Biochemist: Which surface of the target does this minibinder cover?

Structural biologist: Mainly one face of the N-terminal helix of EXQ84_07645, a UPF0102 protein from Alphaproteobacteria, plus a hydrophobic loop near its C-terminus. All structures and outcomes here are computed predictions, not measurements.

Biochemist: The target sequence is MSSAHVTAERRGRLAETLCVIALNLTGWRIVARRLRSKRGTGLGEIDIIARRGQTVAFIEVKARTDVAAAIESVTASQRARIARSAEVYLHQRPNLADCHARFDVMVLGGGLLPRRIVDAWRP

The 90-residue starting binder is MLTPEEVYKEVRAIFIKAHAEISEVLKENAGSTPEEDDAIYEEFLKIARKYIKKAKKVALDNGLEELAEIIEEDLDAMAYETLQDLKAKR

Computed backbone of the complex, before any changes:
């Protein structure tokens, strides 16, 4: 097995972990990670769900060196699926009912800190 | 007390080192058998626990108990997931 293949898989998981750490250090509580959806439901998977005050952020993590490419990699179809998943998630959790949802991208590339694209799209 | 950025930099460096050391053990065991899994996993755990101790100290010295829990969970997960990757190559 080529080490490049294994390394690429671990960079994705390492990137998520580093984003969780950065979020925690900036006052975000991690509410859920790797939210999965059943096939055929039209719902998307969400990498990180975090809360700070009255904001719940639904976060996609991208291990890319180019921020524009990272944003473009979250397609319109994927954004719609994530938004639907976020609506379902919030509907099922009354303690989050008064929070407003925000959709962010976190990009872990060549720099030390993840870059945050706050409010990267609106449903 | 370190700033959040300084804590992040220190913890990131530790995670990268842990990942690198575990990856070397994975490479050394690319041809392993299922009978060797327990011993290989113990080696991954030894590495992870060494780095858990270091990274948790950074968090706890700065009063960051929740971060210390995140660190422990994710380094243990790295060890476990690396074993699963080894099994999948078979």
């Amino acid at each position: 097995m080529s080490s490049a293949h294994v390394t690429a898989e671990r960079r994705g998981r390492l990137a998520e972990t580093l984003c969780v750490i950065a979020l925690n250090l900036t006052g975000w509580r991690i509410v859920a990670r790797r939210l999965r959806s059943k096939r055929g439901t039209g719902l998307g998977e969400i990498d990180i769900i975090a809360r700070r005050g009255q904001t719940v952020a639904f976060i996609e993590v991208k291990a890319r060196t180019d921020v524009a490419a990272a944003i473009e990699s979250v397609t319109a179809s994927q954004r719609a699926r994530i938004a639907r998943s976020a609506e379902v998630y919030l509907h099922q959790r009354p303690n989050l009912a008064d929070c407003h949802a925000r959709f962010d991208v976190m990009v872990l590339g060549g720099g030390l800190l993840p870059r945050r694209i706050v409010d990267a799209w609106r449903p | 007390m370190l700033t959040p950025e300084e804590v992040y930099k220190e913890v990131r460096a530790i995670f990268i080192k842990a990942h690198a050391e575990i990856s070397e053990v994975l490479k050394e065991n690319a041809g392993s058998t299922p009978e060797e899994d327990d011993a290989i996993y113990e080696e991954f755990l030894k590495i992870a626990r060494k780095y858990i101790k270091k990274a948790k100290k950074v968090a706890l010295d700065n009063g960051l108990e929740e971060l210390a829990e995140i660190i422990e969970e994710d380094l243990d997960a790295m060890a476990y997931e690396t074993l699963q990757d080894l099994k999948a190559k078979r």

Is the binder mutation E66→T positive, negative or null for affinity?

Structural biologist: Positive, by prediction. E66, on binder helix 3, hydrogen-bonds to target N24, whereas threonine only grazes it. The contacts don't explain the gain. This variant becomes the parent, the design on which the next step builds.

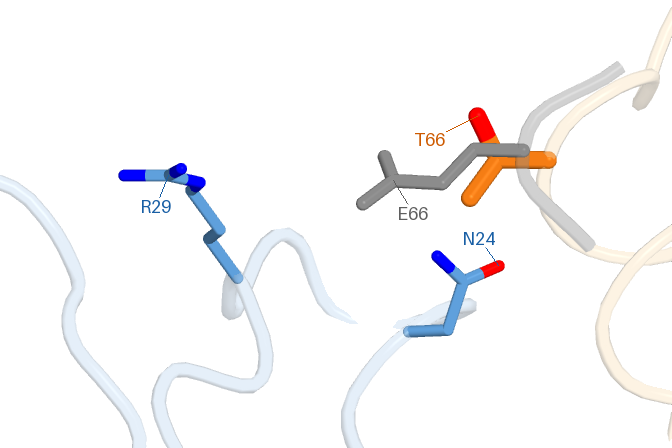
E66→T near target N24 and R29, with the old side chain gray, the new one orange and target residues blue. These views use one predicted model apiece and draw its polar contacts as dashes; a bond that most other predictions lack is treated as absent in the text.

Biochemist: Would D74→N bind more weakly than the parent, or more strongly?

Structural biologist: Far more weakly, the prediction says. D74, on helix 3, hydrogen-bonds to target T17 and forms a salt bridge with target R33. With asparagine, the binder has no reliable placement. The size is similar, so the lost charge is the likely cause.

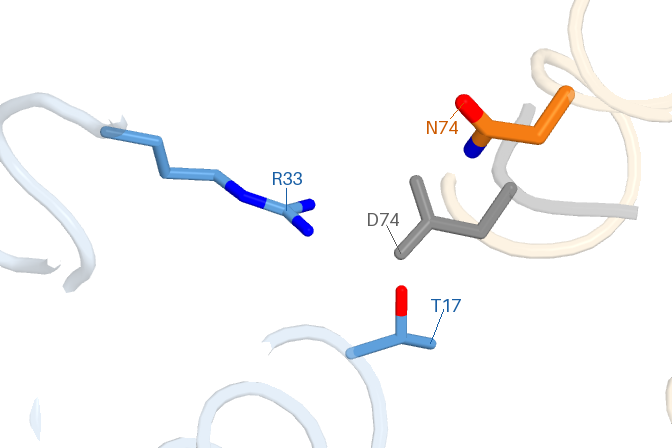
D74→N overlaid on the parent's pose, with target T17 and R33.

Biochemist: Is I70→L an upgrade or a downgrade for binding?

Structural biologist: A large predicted downgrade. I70, on helix 3, rests against target V20 and N24, and the leucine variant finds no convincing fit. Both side chains are hydrophobic, which suggests that isoleucine's branching close to the backbone matters.

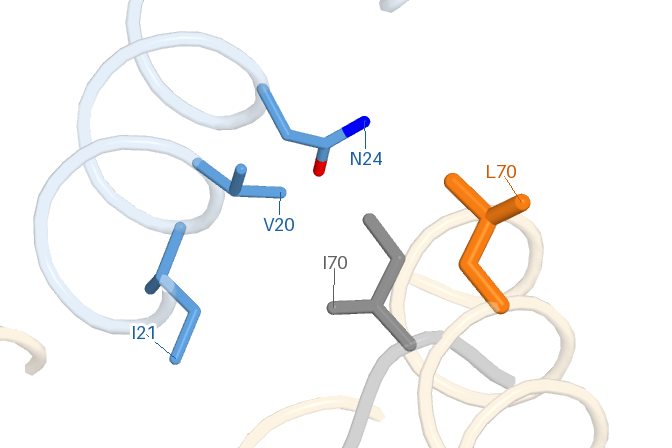
I70→L overlaid on the parent's pose, with target V20, I21 and N24.

Biochemist: Which way does affinity move with D74→L?

Structural biologist: Sharply downward, as modelled. Leucine can offer neither aspartate's hydrogen bond to target T17 nor its charge to target R33. That probably accounts for the drop, though the variant's placement is too uncertain to read contacts from.

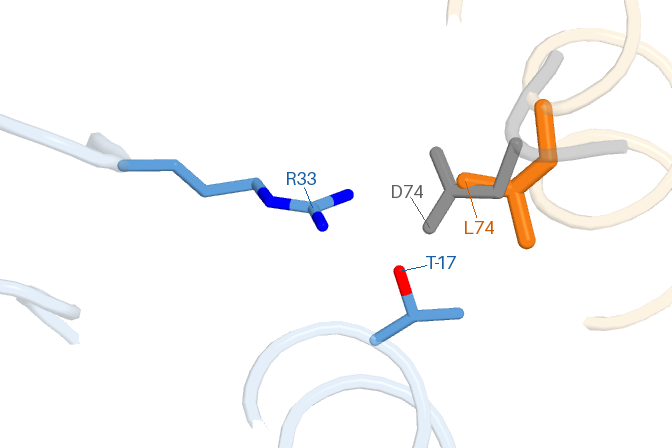
D74→L overlaid on the parent's pose, with target T17 and R33.

Biochemist: How do you rate I70→K for affinity?

Structural biologist: Strongly negative in the prediction, with no dependable bound arrangement. Lysine replaces a compact hydrophobic group with a flexible, charged one, presumably a poor partner for target V20.

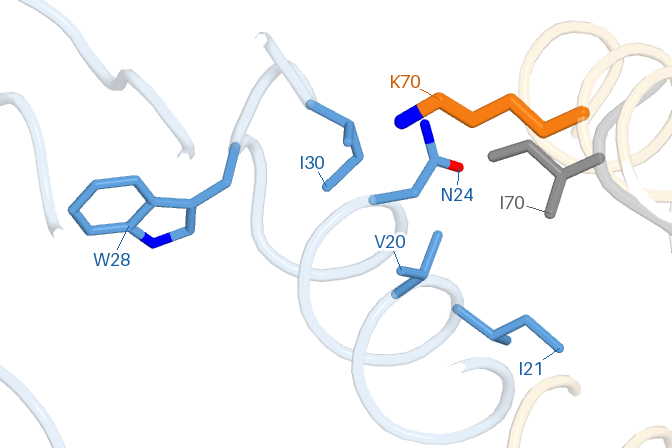
I70→K overlaid on the parent's pose, with target V20, I21, N24, W28 and I30.

Biochemist: Would A88→V bind more weakly or more strongly?

Structural biologist: It is expected to bind more weakly. A88, near the end of helix 3, only brushes target M1. Valine sits against it, and binder D85 gains a salt bridge with target R13. These added contacts leave the loss unexplained.

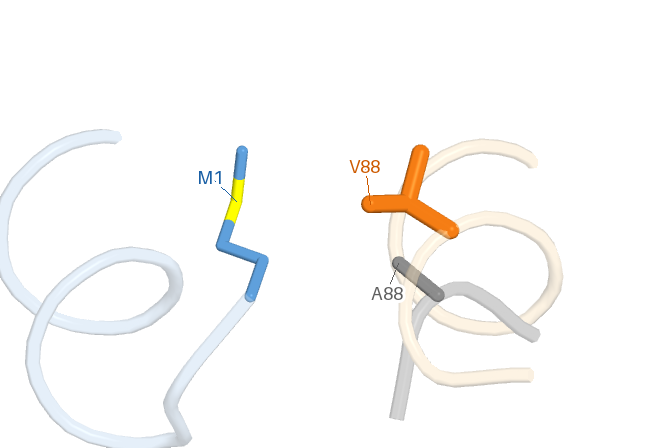
A88→V beside target M1.

Biochemist: Is I70→R an upgrade or a downgrade?

Structural biologist: A steep computed downgrade, and the binder's position becomes uncertain. Long, charged arginine probably cannot reproduce isoleucine's close fit against target V20 and N24.

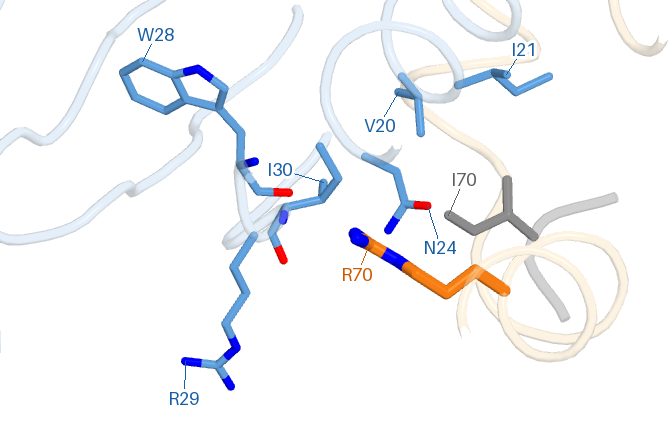
I70→R overlaid on the parent's pose, with target V20, I21, N24, W28, R29 and I30.

Biochemist: Where does affinity go with L67→F?

Structural biologist: Far down, by prediction. L67, on helix 3, nestles against target I21 and L25, while the phenylalanine variant has no trustworthy placement. The ring keeps the hydrophobic character but may be too bulky.

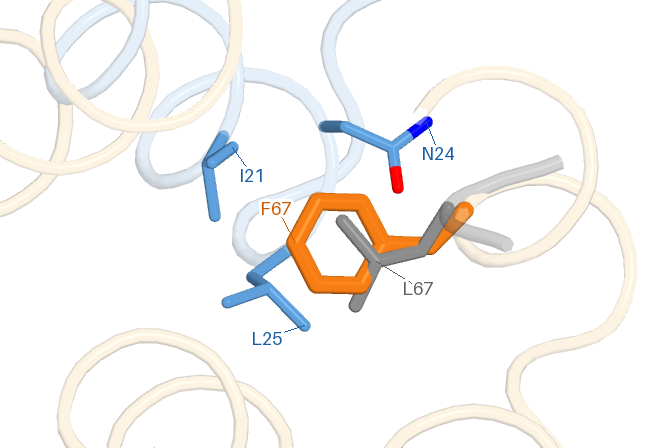
L67→F overlaid on the parent's pose, with target I21, N24 and L25.

Biochemist: Is Y8→E positive, negative or null?

Structural biologist: Very negative for predicted affinity. Y8, on helix 1, spans L18, I21, A22 and L25 of the target's helix and L112, L113 and P114 of its loop. Glutamate yields no clear binding arrangement, plausibly because it removes a broad ring and brings a charge into a hydrophobic patch.

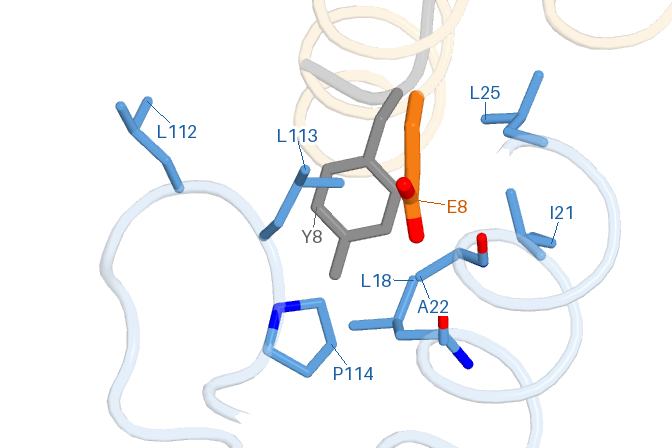
Y8→E overlaid on the parent's pose, with target L18, I21, A22, L25, L112, L113 and P114.

Biochemist: Would T82→A bind more weakly than the parent, or more strongly?

Structural biologist: More strongly, as modelled. T82, on helix 3, hydrogen-bonds to target R10, which alanine scarcely reaches, and binder F15 loses its contact with target L14. The contacts don't account for the gain, but alanine's greater preference for helices might. The parent is now E66→T/T82→A.

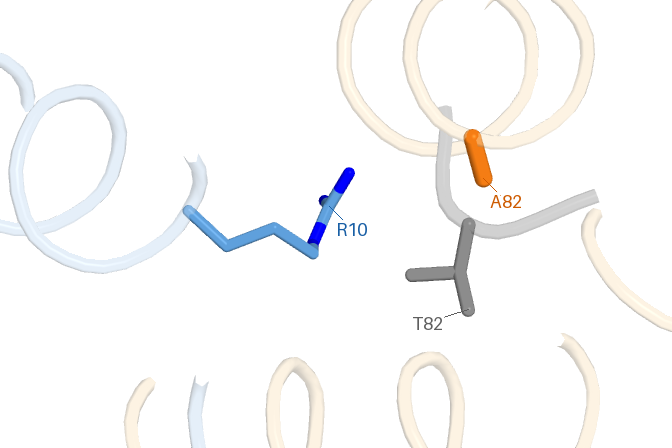
T82→A beside target R10.

Biochemist: On this parent, is L67→F an upgrade or a downgrade?

Structural biologist: Again a large predicted downgrade. Leucine's fit against target I21 and L25 gives way to an uncertain placement, so alanine at binder position 82 doesn't seem to help accommodate the ring.

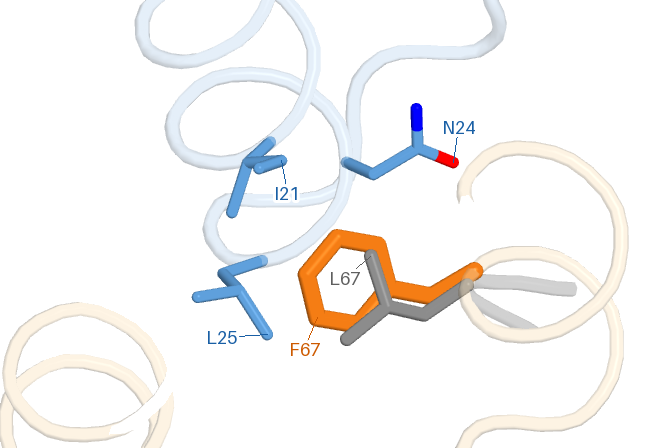
L67→F with target I21, N24 and L25.

Biochemist: Which direction does affinity take with L67→I?

Structural biologist: Steeply downward in the prediction. Isoleucine keeps leucine's contacts with target I21 and L25 and adds target N24. Binder F15 regains target L14, while binder V7 loses target L25. The different branching may shift the helices, but the contacts hardly explain so large a drop.

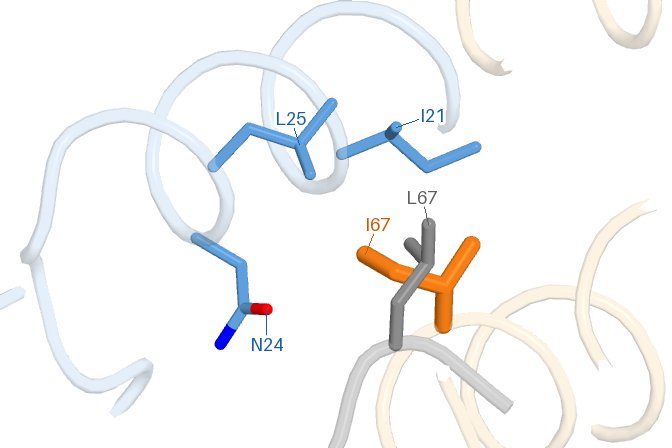
L67→I with target I21, N24 and L25.

Biochemist: How does L67→S rate?

Structural biologist: Strongly negative for computed affinity. Serine gives up target I21 and L25 for side-chain and backbone hydrogen bonds to target N24. Elsewhere, binder F15 meets target L14, binder L64 meets target L25, and binder D74 pairs with target R13. Binder R12 and I70 lose their packing against target L112 and N24, respectively. The new contacts apparently cannot replace leucine's hydrophobic fit.

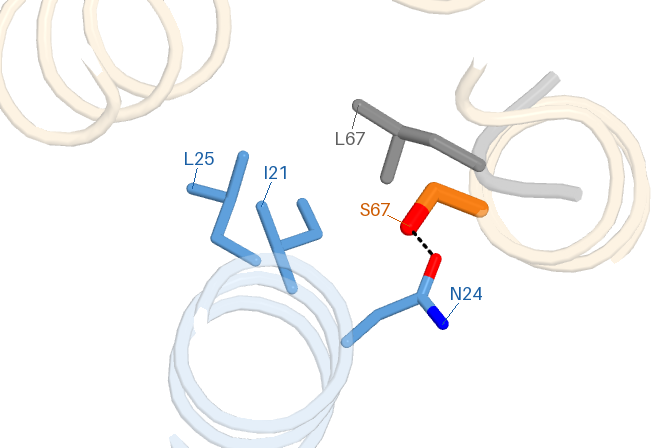
L67→S with target I21, N24 and L25.

Biochemist: Would P4→L make binding weaker or stronger?

Structural biologist: Much weaker, by prediction. P4, at the start of helix 1, only skims target L25. Leucine settles against it, and binder Y8 gains contact with target I21, so the contacts offer no explanation. Proline often suits a helix's first turn, and that role may be lost.

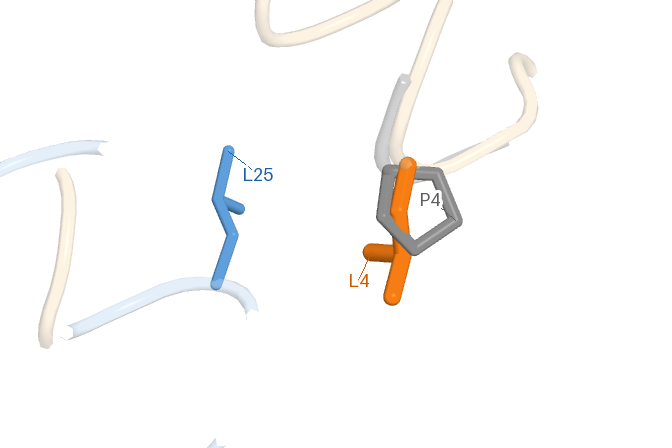
P4→L beside target L25.

Biochemist: Is D74→L an upgrade or a downgrade on the current parent?

Structural biologist: A severe modelled downgrade, as before, with no reliable placement. The parent's aspartate still hydrogen-bonds to target T17 and pairs with target R33, so this spot appears to need its carboxylate.

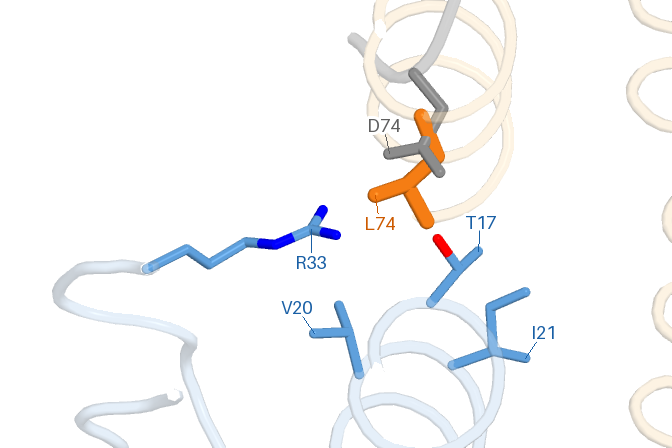
D74→L overlaid on the parent's pose, with target T17, V20, I21 and R33.

Biochemist: Which way does L67→E move affinity?

Structural biologist: Far downward, as computed, and no convincing complex emerges. Putting a carboxylate where leucine meets target I21 and L25 would probably strip it of water with little in return.

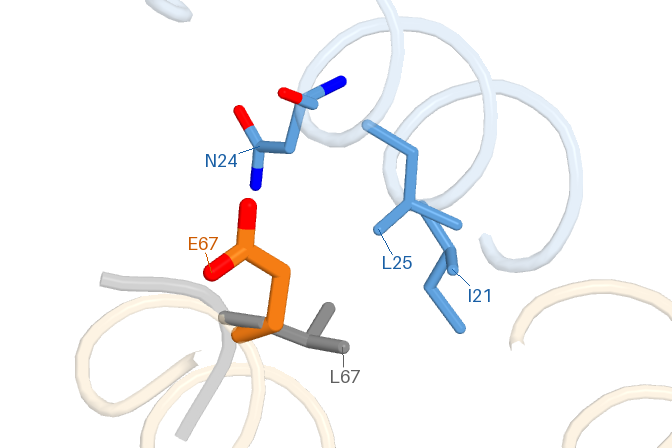
L67→E with target I21, N24 and L25.

Biochemist: Is I16→R positive, negative or null?

Structural biologist: Strongly negative for expected affinity. I16, on helix 1, lightly brushes target M1, S2, S3, V6 and L14, and arginine keeps only the touch on L14. Binder R12 gains a hydrogen bond to the backbone of target G111 and binder L26 meets target R10, while binder Y8 loses a hydrogen bond to the backbone of target L112. These shifts don't settle the cause, though another positive charge may be unwelcome near the target's arginine-rich helix.

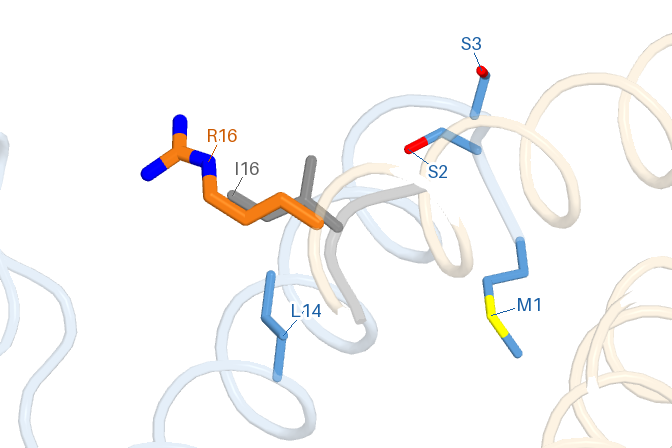
I16→R with target M1, S2, S3 and L14.

Biochemist: Would L67→Q bind more weakly or more strongly?

Structural biologist: Far more weakly in the prediction, with the binder's position unresolved. Glutamine is neutral, so charge alone seems not to be the problem here. Target I21 and L25 appear to need both leucine's hydrophobicity and its shape.

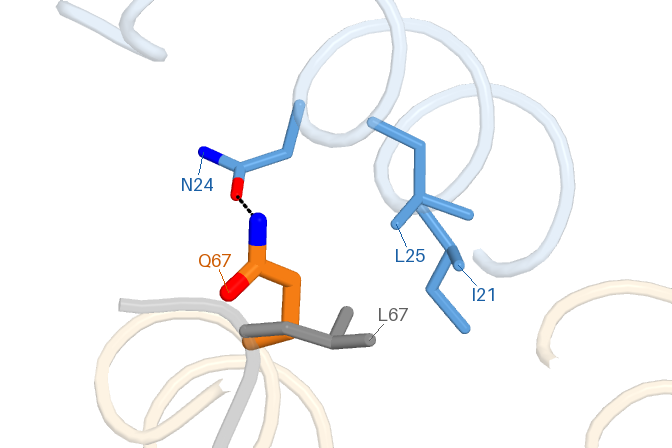
L67→Q with target I21, N24 and L25.

Biochemist: Is K89→L an upgrade or a downgrade?

Structural biologist: A predicted upgrade, and it is carried forward. K89, at the end of helix 3, has no lasting contact with the target, whereas leucine lies against target S3 and V6. Binder Y8 and V11 gain contact with target I21, and binder F15 with target L14. Binder Y8 loses its hydrogen bond to the backbone of target L112, but binder D85 is no longer close to the like charge of target E9. Leucine plausibly anchors this end of the interface.

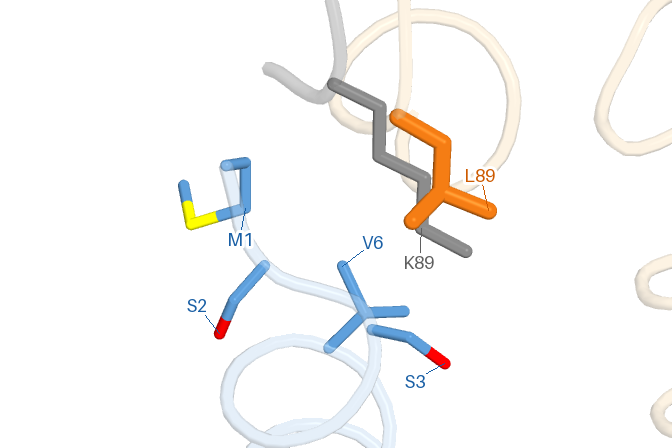
K89→L with target M1, S2, S3 and V6.

Biochemist: Which design is best overall?

Structural biologist: E66→T/T82→A/K89→L, which has a confidently modelled interface and is predicted to bind far better than the start. Its sequence is MLTPEEVYKEVRAIFIKAHAEISEVLKENAGSTPEEDDAIYEEFLKIARKYIKKAKKVALDNGLETLAEIIEEDLDAMAYEALQDLKALR

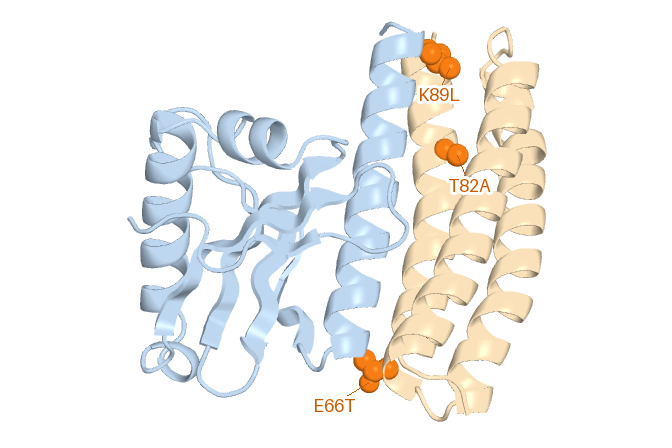
The whole final complex, with the target pale blue, the binder pale orange and the side chains of E66→T/T82→A/K89→L as orange spheres.

Biochemist: So what does this target want from a binder?

Structural biologist: The predictions favor a closely fitted hydrophobic center. That means the ring of binder Y8 between the target's helix and loop, leucine at 67 against target I21 and L25, and isoleucine at 70 against target V20 and N24. Beside it, they favor aspartate at 74 for target T17 and R33. Binder E81 and D85 also pair with target arginines, though no step tests them.

Around that center, the predictions favor threonine at binder position 66, alanine at 82 and leucine at 89, while keeping P4, I16 and A88. They argue against removing the charge at 74, adding charge at 8, 16, 67 or 70, and even exchanging leucine and isoleucine at 67 or 70. Extra contact alone is a poor guide, since leucine at 4 and valine at 88 both touch more of the target yet lower the predicted affinity.